# Mutating a nanobody against a COQ10 START domain protein

The target is Coenzyme Q-binding protein COQ10 START domain-containing protein, modeled with this sequence: MTKLRLERDLPYQPVQLWEMVGDVERYPEFIPWIKSLRAYNRGQLEDDIVRFDADVAVGFKLLSERFSTRVTRAAAALLVDFDLIRGPFRQLKGRWTFTPSPTGTTVAFDLDIDINNPLLDAVFKANFNLAVSKLLAIFESRARQLYGARR

The binder is a 126-residue nanobody (VHH) that starts as: QVQLVESGGGLVQAGGSLRLSCAVSGRTSNIYAMGWFRQAPGKEREFVATIYWASGSTLYADSVKGRFTISRDTAKNMVFLQMNSLKIEDTALYYCAVSTYFRPGSVRRPEDFDYWGQGTQVTVSS

Predicted structure:
């Protein structure tokens, strides 16, 4: 079982980063290990809360895997939740939060993951810190692409 | 330990204005929303307004909509309530509250808030 929290201050508005991270159907365009993502069952839970399901295919070299996650986008709180529906996990929960800071936004990512296959768990743990570190850099690069001239 | 301190209450004539302030001090690392409630003698605590901390989005009770404005200063961990066109029925003890938990669609009930101030009295006279 792995619990992780990462934080990074980025020079963009909280709503800009929340919109980018919550636009999960675009992930295959810029996240190398996400091969496809299909969103379905989109619904409005509250005025400011949209929830949908996503079938995700991930791959790295010869390794591939599929899982399903429930995505919650809360506009008032500026957060994005990922909860497990189906996959090789006993637990998968991710949360992005976006809080105003003096220089832009403090972006936080919380991950709680427990993989129920020992071999897959070992491969994950061997690569986990690097993959999560790269994920933040990938999102920072995407933010620069989307918003970098608009300050 | 978290402390909330309200200020700005007082006596005002009907039709007048007041501005309430609330400062959050002590240890709170996660503010999801702040709100104002009020309680008149013999009545239950009534929702007035909420502001979501990250987005600045607001909610208002129907009885104050268009007359009251909630706002925030995220650098100082403060929330404000601008109260215009005051009516006698606005007379109450006004409480500041903070929510440190995310709950979908539920940041307007007293149980949605986990820390409370001691209140500041607003009295509206004819």
């Amino acid at each position: 079982m792995t619990k992780l929290r990462l934080e990074r201050d980025l020079p963009y508005q909280p709503v800009q980063l929340w919109e980018m991270v919550g636009d999960v159907e675009r992930y295959p365009e810029f996240i190398p290990w996400i091969k496809s993502l299909r969103a379905y069952n989109r619904g409005q839970l509250e005025d400011d809360i949209v929830r949908f399901d996503a079938d995700v295919a991930v791959g790295f070299k010869l390794l591939s895997e599929r899982f399903s996650t429930r995505v919650t986008r809360a506009a008032a709180a500026l957060l994005v939740d990922f909860d497990l529906i189906r996959g090789p996990f006993r637990q998968l929960k991710g949360r992005w939060t976006f809080t105003p800071s003096p220089t832009g936004t403090t972006v936080a990512f919380d991950l709680d993951i427990d993989i129920n296959n020992p071999l897959l768990d070992a491969v994950f743990k061997a690569n986990f810190n690097l993959a999560v570190s790269k994920l933040l850099a990938i999102f920072e690069s995407r933010a620069r692409q989307l918003y970098g001239a608009r300050r | 330990q978290v402390q909330l301190v309200e200020s700005g209450g007082g006596l005002v004539q009907a039709g007048g204005s007041l501005r309430l302030s609330c400062a959050v001090s002590g240890r709170t690392s996660n503010i999801y929303a702040m709100g104002w409630f009020r309680q008149a003698p013999g009545k239950e605590r009534e929702f007035v307004a909420t502001i979501y901390w990250a987005s600045g989005s607001t909610l208002y009770a129907d009885s104050v909509k268009g007359r009251f404005t909630i706002s925030r200063d995220t650098a100082k961990n403060m929330v404000f309530l601008q109260m215009n066109s005051l009516k006698i029925e606005d007379t109450a003890l006004y409480y500041c509250a903070v929510s440190t938990y995310f709950r979908p669609g539920s940041v307007r009930r007293p149980e949605d808030f986990d820390y409370w101030g001691q209140g500041t009295q607003v009295t509206v006279s004819s």

All structures here are computed, and every statement about binding is a prediction drawn from a modeled interface, not a measurement. Numbering is sequential along each chain and follows no antibody scheme.

## The site

The starting design, which is the first lead, sits on the target's Ala75–Ala77 loop and neighboring strands. In the binder's CDR1, Tyr32 rests on target Ala77. In CDR2, Tyr52 meets target Ala76 and Ala54 meets target Leu78, while Ser55 touches both and hydrogen-bonds to the Ala76 backbone. In CDR3, Phe102 lies against target Ile49, Ala74, Leu79 and Arg95. Below, residues belong to the binder unless assigned to the target.

## CDR2 and the edge of CDR3

The first mutant combines A54S, Y101R and V107D. Ala54 contacts target Leu78, whereas Tyr101 and Val107 have no steady partner. Per the model, binding moves downward relative to the current lead. No reliable pose emerges, and the effect of a polar group beside leucine cannot be separated from that of the new charges.

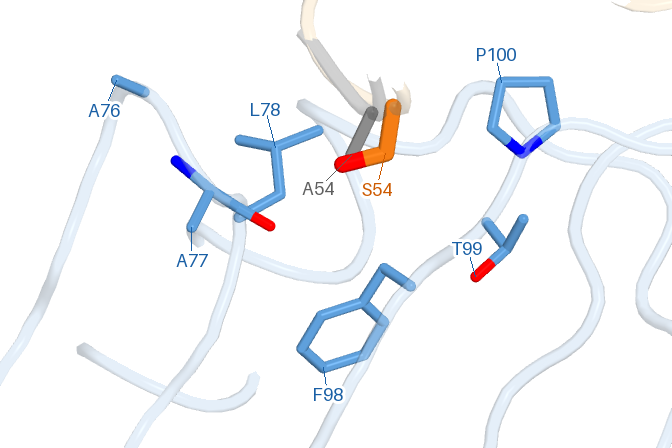
A54S is overlaid on the earlier pose near target Leu78, with the old side chain gray, the new one orange and target residues blue. The close-ups each come from a single predicted structure, whose polar contacts are dashed; a bond that most other predictions lack is treated as absent in the text.

S106R replaces a CDR3 serine that makes no consistent target contact. The mutant is predicted to perform about on par with the current lead and is not kept. Its placement is uncertain, so no contact can be assigned to the arginine.

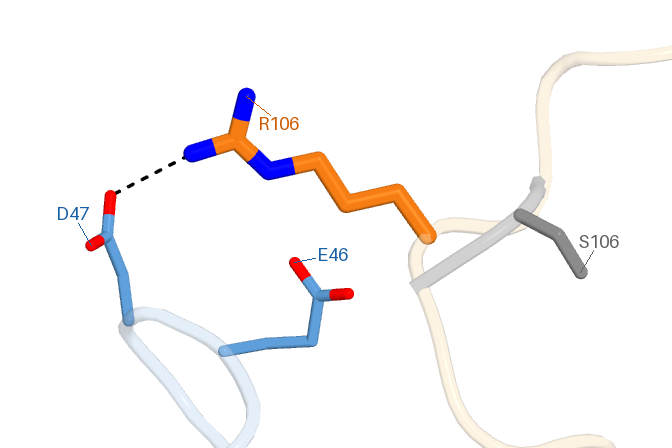
S106R is shown with target Glu46 and Asp47.

G105L adds a side chain where glycine grazes target Glu46 and Ile49. Relative to the current lead, it weakens the modeled association. The pose is unresolved, but a hydrophobic group may be a poor neighbor for the glutamate.

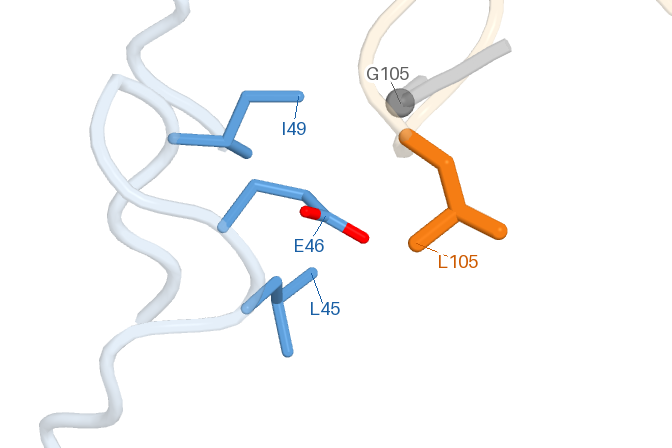
G105L is shown with target Leu45, Glu46 and Ile49.

Y52W, A54V and P104R together enlarge the residues on target Ala76 and Leu78 and replace a proline that brushes target Ile49. Computed binding falls below the current lead. Without a dependable structure, crowding in CDR2 and the added CDR3 charge both remain possible causes.

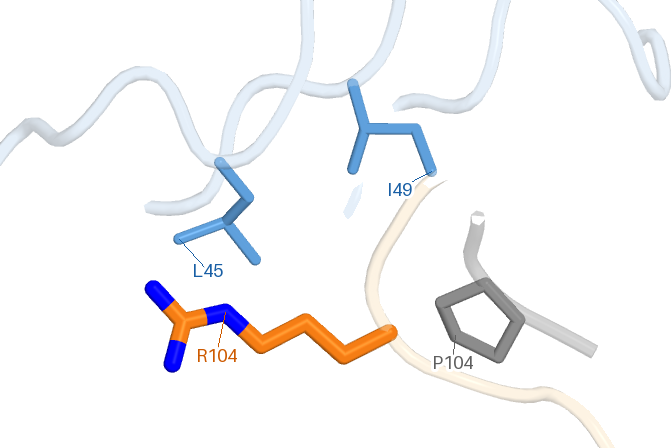
P104R is shown with target Leu45 and Ile49.

Y52I exchanges the ring on target Ala76 for a branched aliphatic group. This mutant is expected to perform worse than the current lead. It has no well-defined pose, though isoleucine plausibly covers the small alanine less well than a flat ring does.

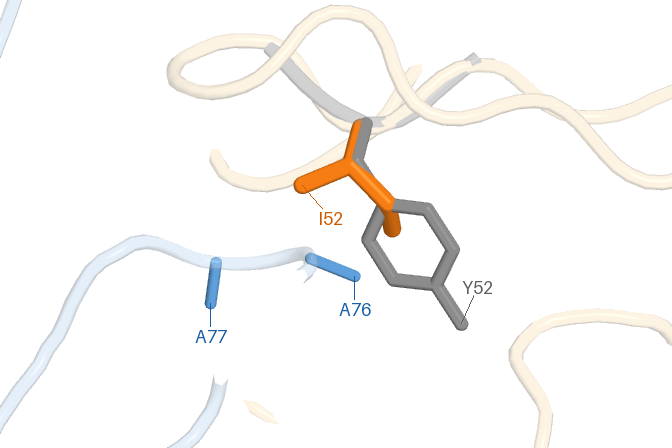
Y52I is overlaid on the earlier pose beside target Ala76 and Ala77.

A54M lengthens the side chain that meets target Leu78. The mutation weakens the predicted association. The model cannot place this mutant with confidence, and space for methionine may be lacking.

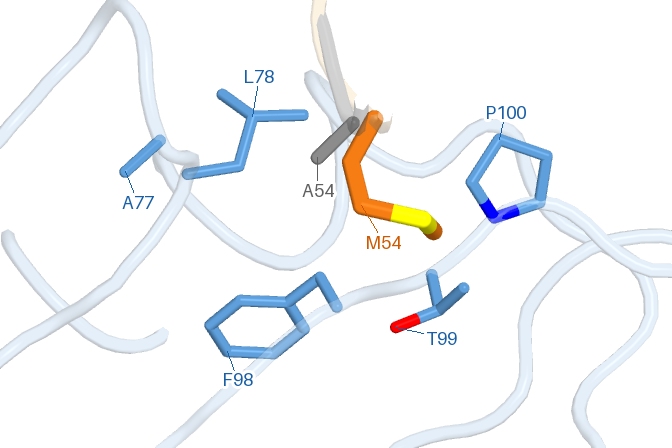
A54M is overlaid on the earlier pose near target Leu78, Phe98 and Pro100.

## CDR1 and the aromatic contacts

Y32L replaces the tyrosine resting on target Ala77. Per the model, binding moves sharply upward, and this mutant becomes the current lead. Leu32 itself only grazes target Leu79, but Tyr52 gains packing against target Ala77, Phe102 against target Thr72, and Pro104 against target Leu45. The smaller residue probably lets the other loops settle closer, so its benefit appears largely indirect.

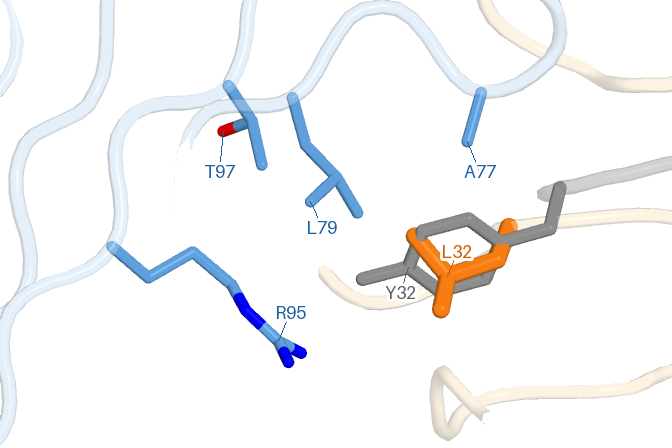
Y32L is shown with target Ala77, Leu79, Arg95 and Thr97.

The next mutant carries S29T, Y52R and F102W. Ser29 skims target Arg5, Tyr52 covers target Ala76 and Ala77, and Phe102 contacts target Ile49, Thr72, Ala74 and Leu79. Predicted performance is far worse than the current lead's. No trustworthy pose results; a charge against the alanines or an oversized ring on the nonpolar patch could be responsible.

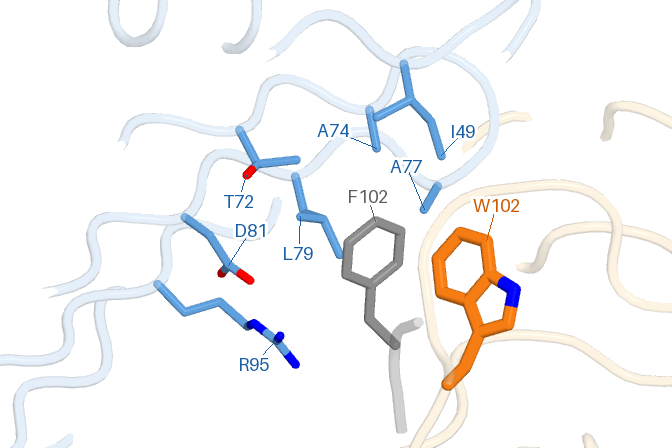
F102W is overlaid on the earlier pose among target Ile49, Thr72, Ala74 and Leu79.

## The target's strands

G56S, R103Y and G105R alter two residues without steady contacts and the glycine at 105, which lightly touches target Glu46 and Ile49. Together they strengthen the modeled association, and all three join Y32L in the current lead. Ser56 stays unengaged, Tyr103 brushes target Ile49, and Arg105 lies against target Glu46. Ser106 gains a hydrogen bond to that glutamate and Phe102 reaches target Ala77, while Pro104 loosens from target Leu45. A better match to the acidic residue is a plausible reason, although no mutation can be credited alone.

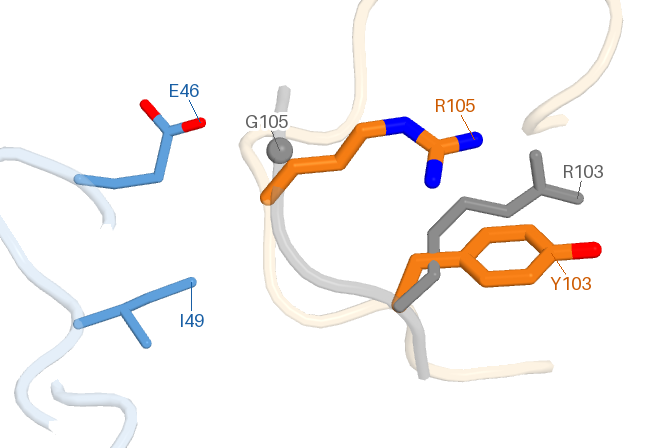
G105R and R103Y are shown with target Glu46 and Ile49.

A54G removes the methyl group on target Leu78. Computed binding moves downward. Gly54 makes only glancing contact with target Leu78 and Pro100. Since methionine also loses ground, this position seems to need some nonpolar bulk while having room for little.

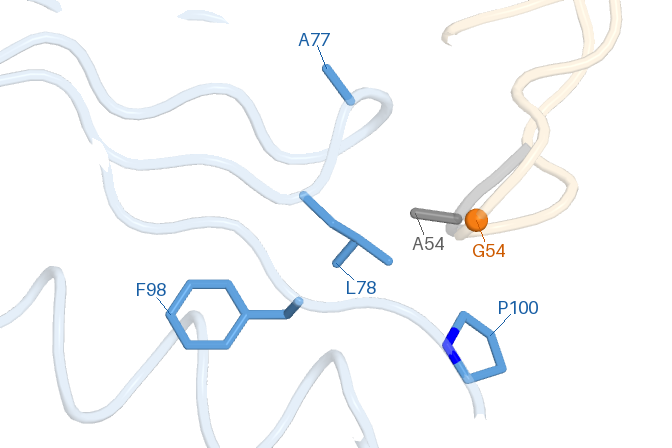
A54G is shown with target Leu78, Phe98 and Pro100.

P104R, now alone, replaces a proline in light contact with target Leu45, Glu46, Ile49 and Arg51. In the model, it performs worse than the current lead. Arg104 finds no steady partner, and the pose shifts, taking Phe102 off target Ile49, Thr72 and Ala74. Ser29 and Tyr101 form hydrogen bonds to target Thr99 and Ala77 respectively, and Thr74 meets target Pro100, without making up the loss. Repulsion from target Arg51 may drive the shift.

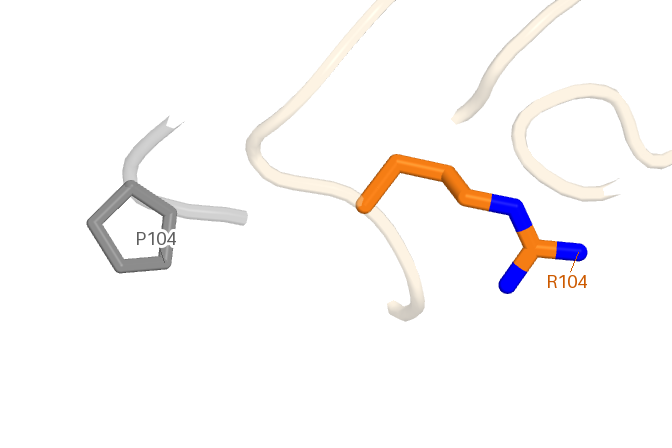
P104R is shown with the old binder laid onto the new pose and no target residue close enough to draw.

## Around the target's alanine loop

Y52H, S55R and F102V come together. Tyr52 covers target Ala76 and Ala77, Ser55 bonds to the target's Ala76 backbone, and Phe102 spans target Ile49, Thr72, Ala74, Ala77 and Leu79. The combination greatly weakens the predicted association. With the pose undetermined, reduced packing and loss of the serine's hydrogen bond are only candidate explanations.

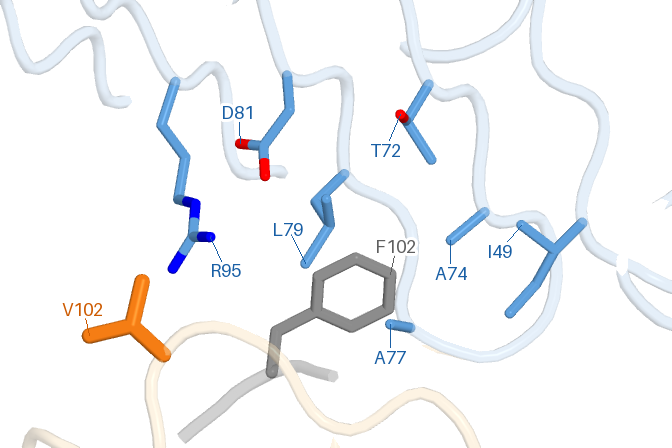
F102V is overlaid on the earlier pose among target Ile49, Thr72, Ala74 and Leu79.

Y52H, F102Y and S106A change the same two rings and the serine bonded to target Glu46. Per the model, binding drops steeply. No clear pose emerges. More polar rings may suit the nonpolar surface poorly, and alanine cannot make the serine's side-chain bond, but these effects are not separated.

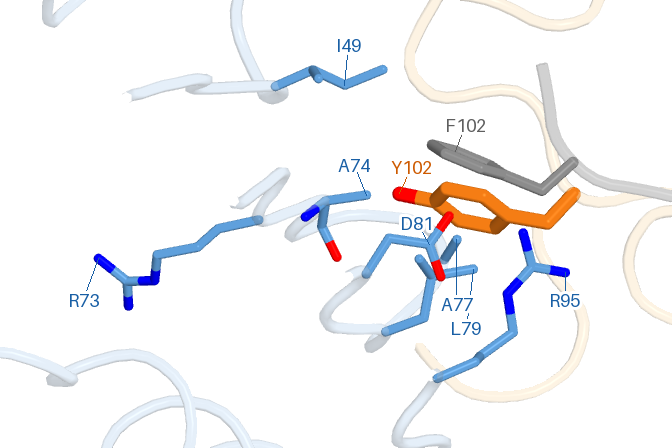
F102Y is overlaid on the earlier pose among target Ile49, Ala74 and Leu79.

Y52F removes only the hydroxyl from the ring on target Ala76 and Ala77. The mutant is predicted to perform far worse than the current lead. Phe52 keeps both contacts, while Leu32 loses the packing on target Ala77 that it has in the current lead. These small changes do not explain so large a loss.

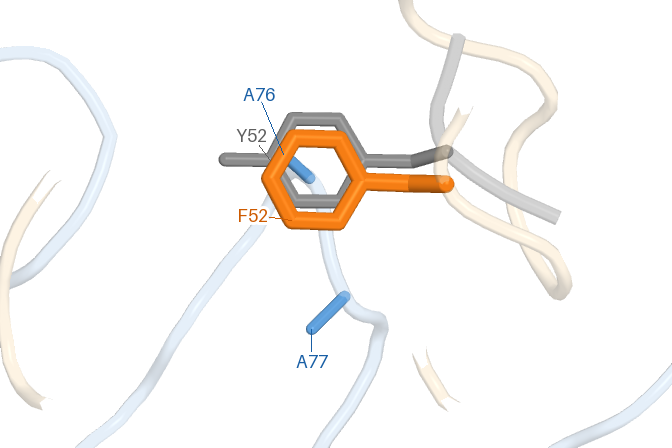
Y52F is shown with target Ala76 and Ala77.

L32M, Y52L and A54L replace residues that together cover target Ala76, Ala77 and Leu78. They severely weaken the computed association. The binding geometry is uncertain, but since all three replacements are hydrophobic, nonpolar character alone appears insufficient here.

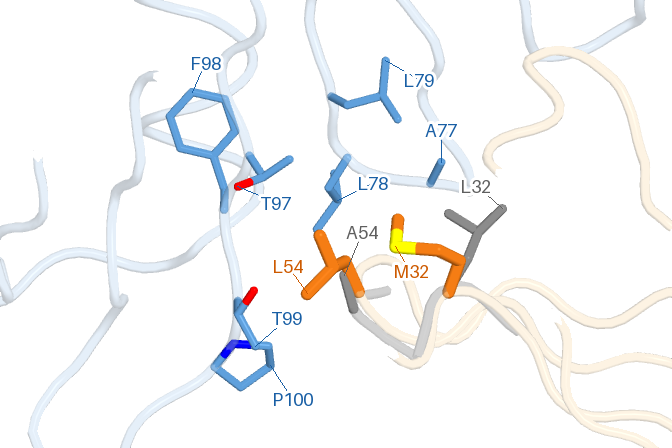
A54L and L32M are overlaid on the earlier pose near target Ala77, Leu78 and Leu79.

## CDR3 and CDR2 across the site

P104E puts an acid in place of the proline that skims target Leu45, Glu46, Ile49 and Arg51. Modeled binding moves upward, and the mutant becomes the current lead. Glu104 forms a salt bridge with target Arg51. The opposite result with arginine at this position suggests that charge complementarity matters more than removal of the proline.

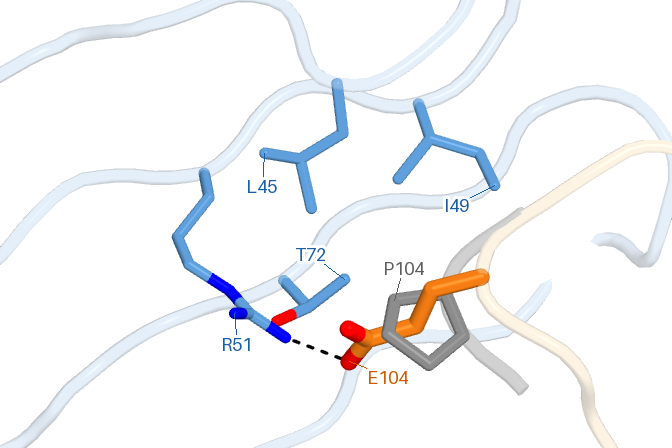
P104E is shown with target Leu45, Ile49, Arg51 and Thr72.

S55F replaces the serine that touches target Ala76 and Leu78 and hydrogen-bonds to the former's backbone. The mutant is expected to perform far worse than the current lead. It yields no reliable pose; phenylalanine lacks the hydroxyl and probably crowds the target loop.

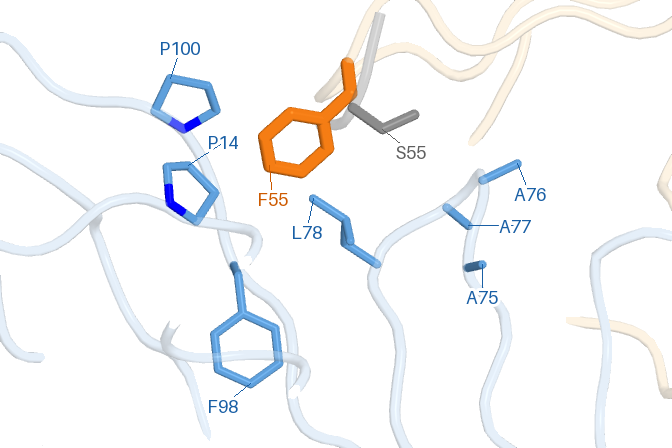
S55F is shown with target Ala75, Ala76, Ala77 and Leu78.

## The whole interface

The best design carries Y32L, G56S, R103Y, P104E and G105R. It is predicted to bind far better than the start, and its interface is modeled with confidence.

Its sequence is: QVQLVESGGGLVQAGGSLRLSCAVSGRTSNILAMGWFRQAPGKEREFVATIYWASSSTLYADSVKGRFTISRDTAKNMVFLQMNSLKIEDTALYYCAVSTYFYERSVRRPEDFDYWGQGTQVTVSS

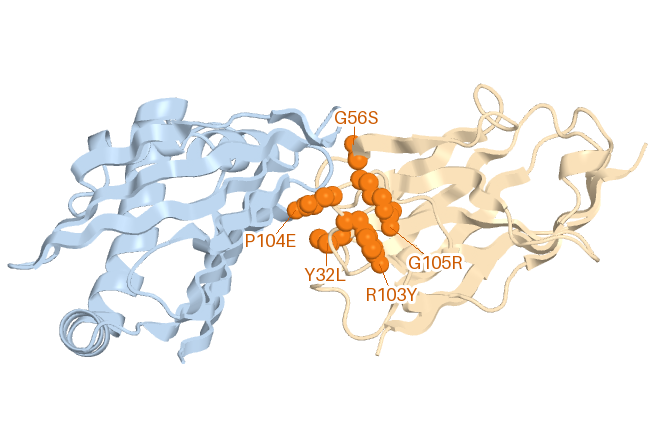
The final complex shows the target in pale blue and the binder in pale orange, with side chains that differ from the start as orange spheres.

The predictions favor a binder that fits closely around the target's alanine loop. In CDR2, this means tyrosine at 52, hydroxyl included, over target Ala76 and Ala77, alanine at 54 against target Leu78, and serine at 55 bonded to the target's Ala76 backbone. Ser57 also rests on that alanine. Phe102 covers the nonpolar patch of target Ile49, Ala74 and Leu79, although its replacements are tested only in combinations. At 32, leucine is preferred to tyrosine, apparently because it lets the other loops pack.

Along the target's strands, the predictions favor complementary charges: glutamate at 104 for target Arg51 and, less certainly, arginine at 105 beside target Glu46. They disfavor replacing Tyr52, enlarging or removing the Ala54 side chain, adding bulk at 55, and placing arginine at 104 or leucine at 105.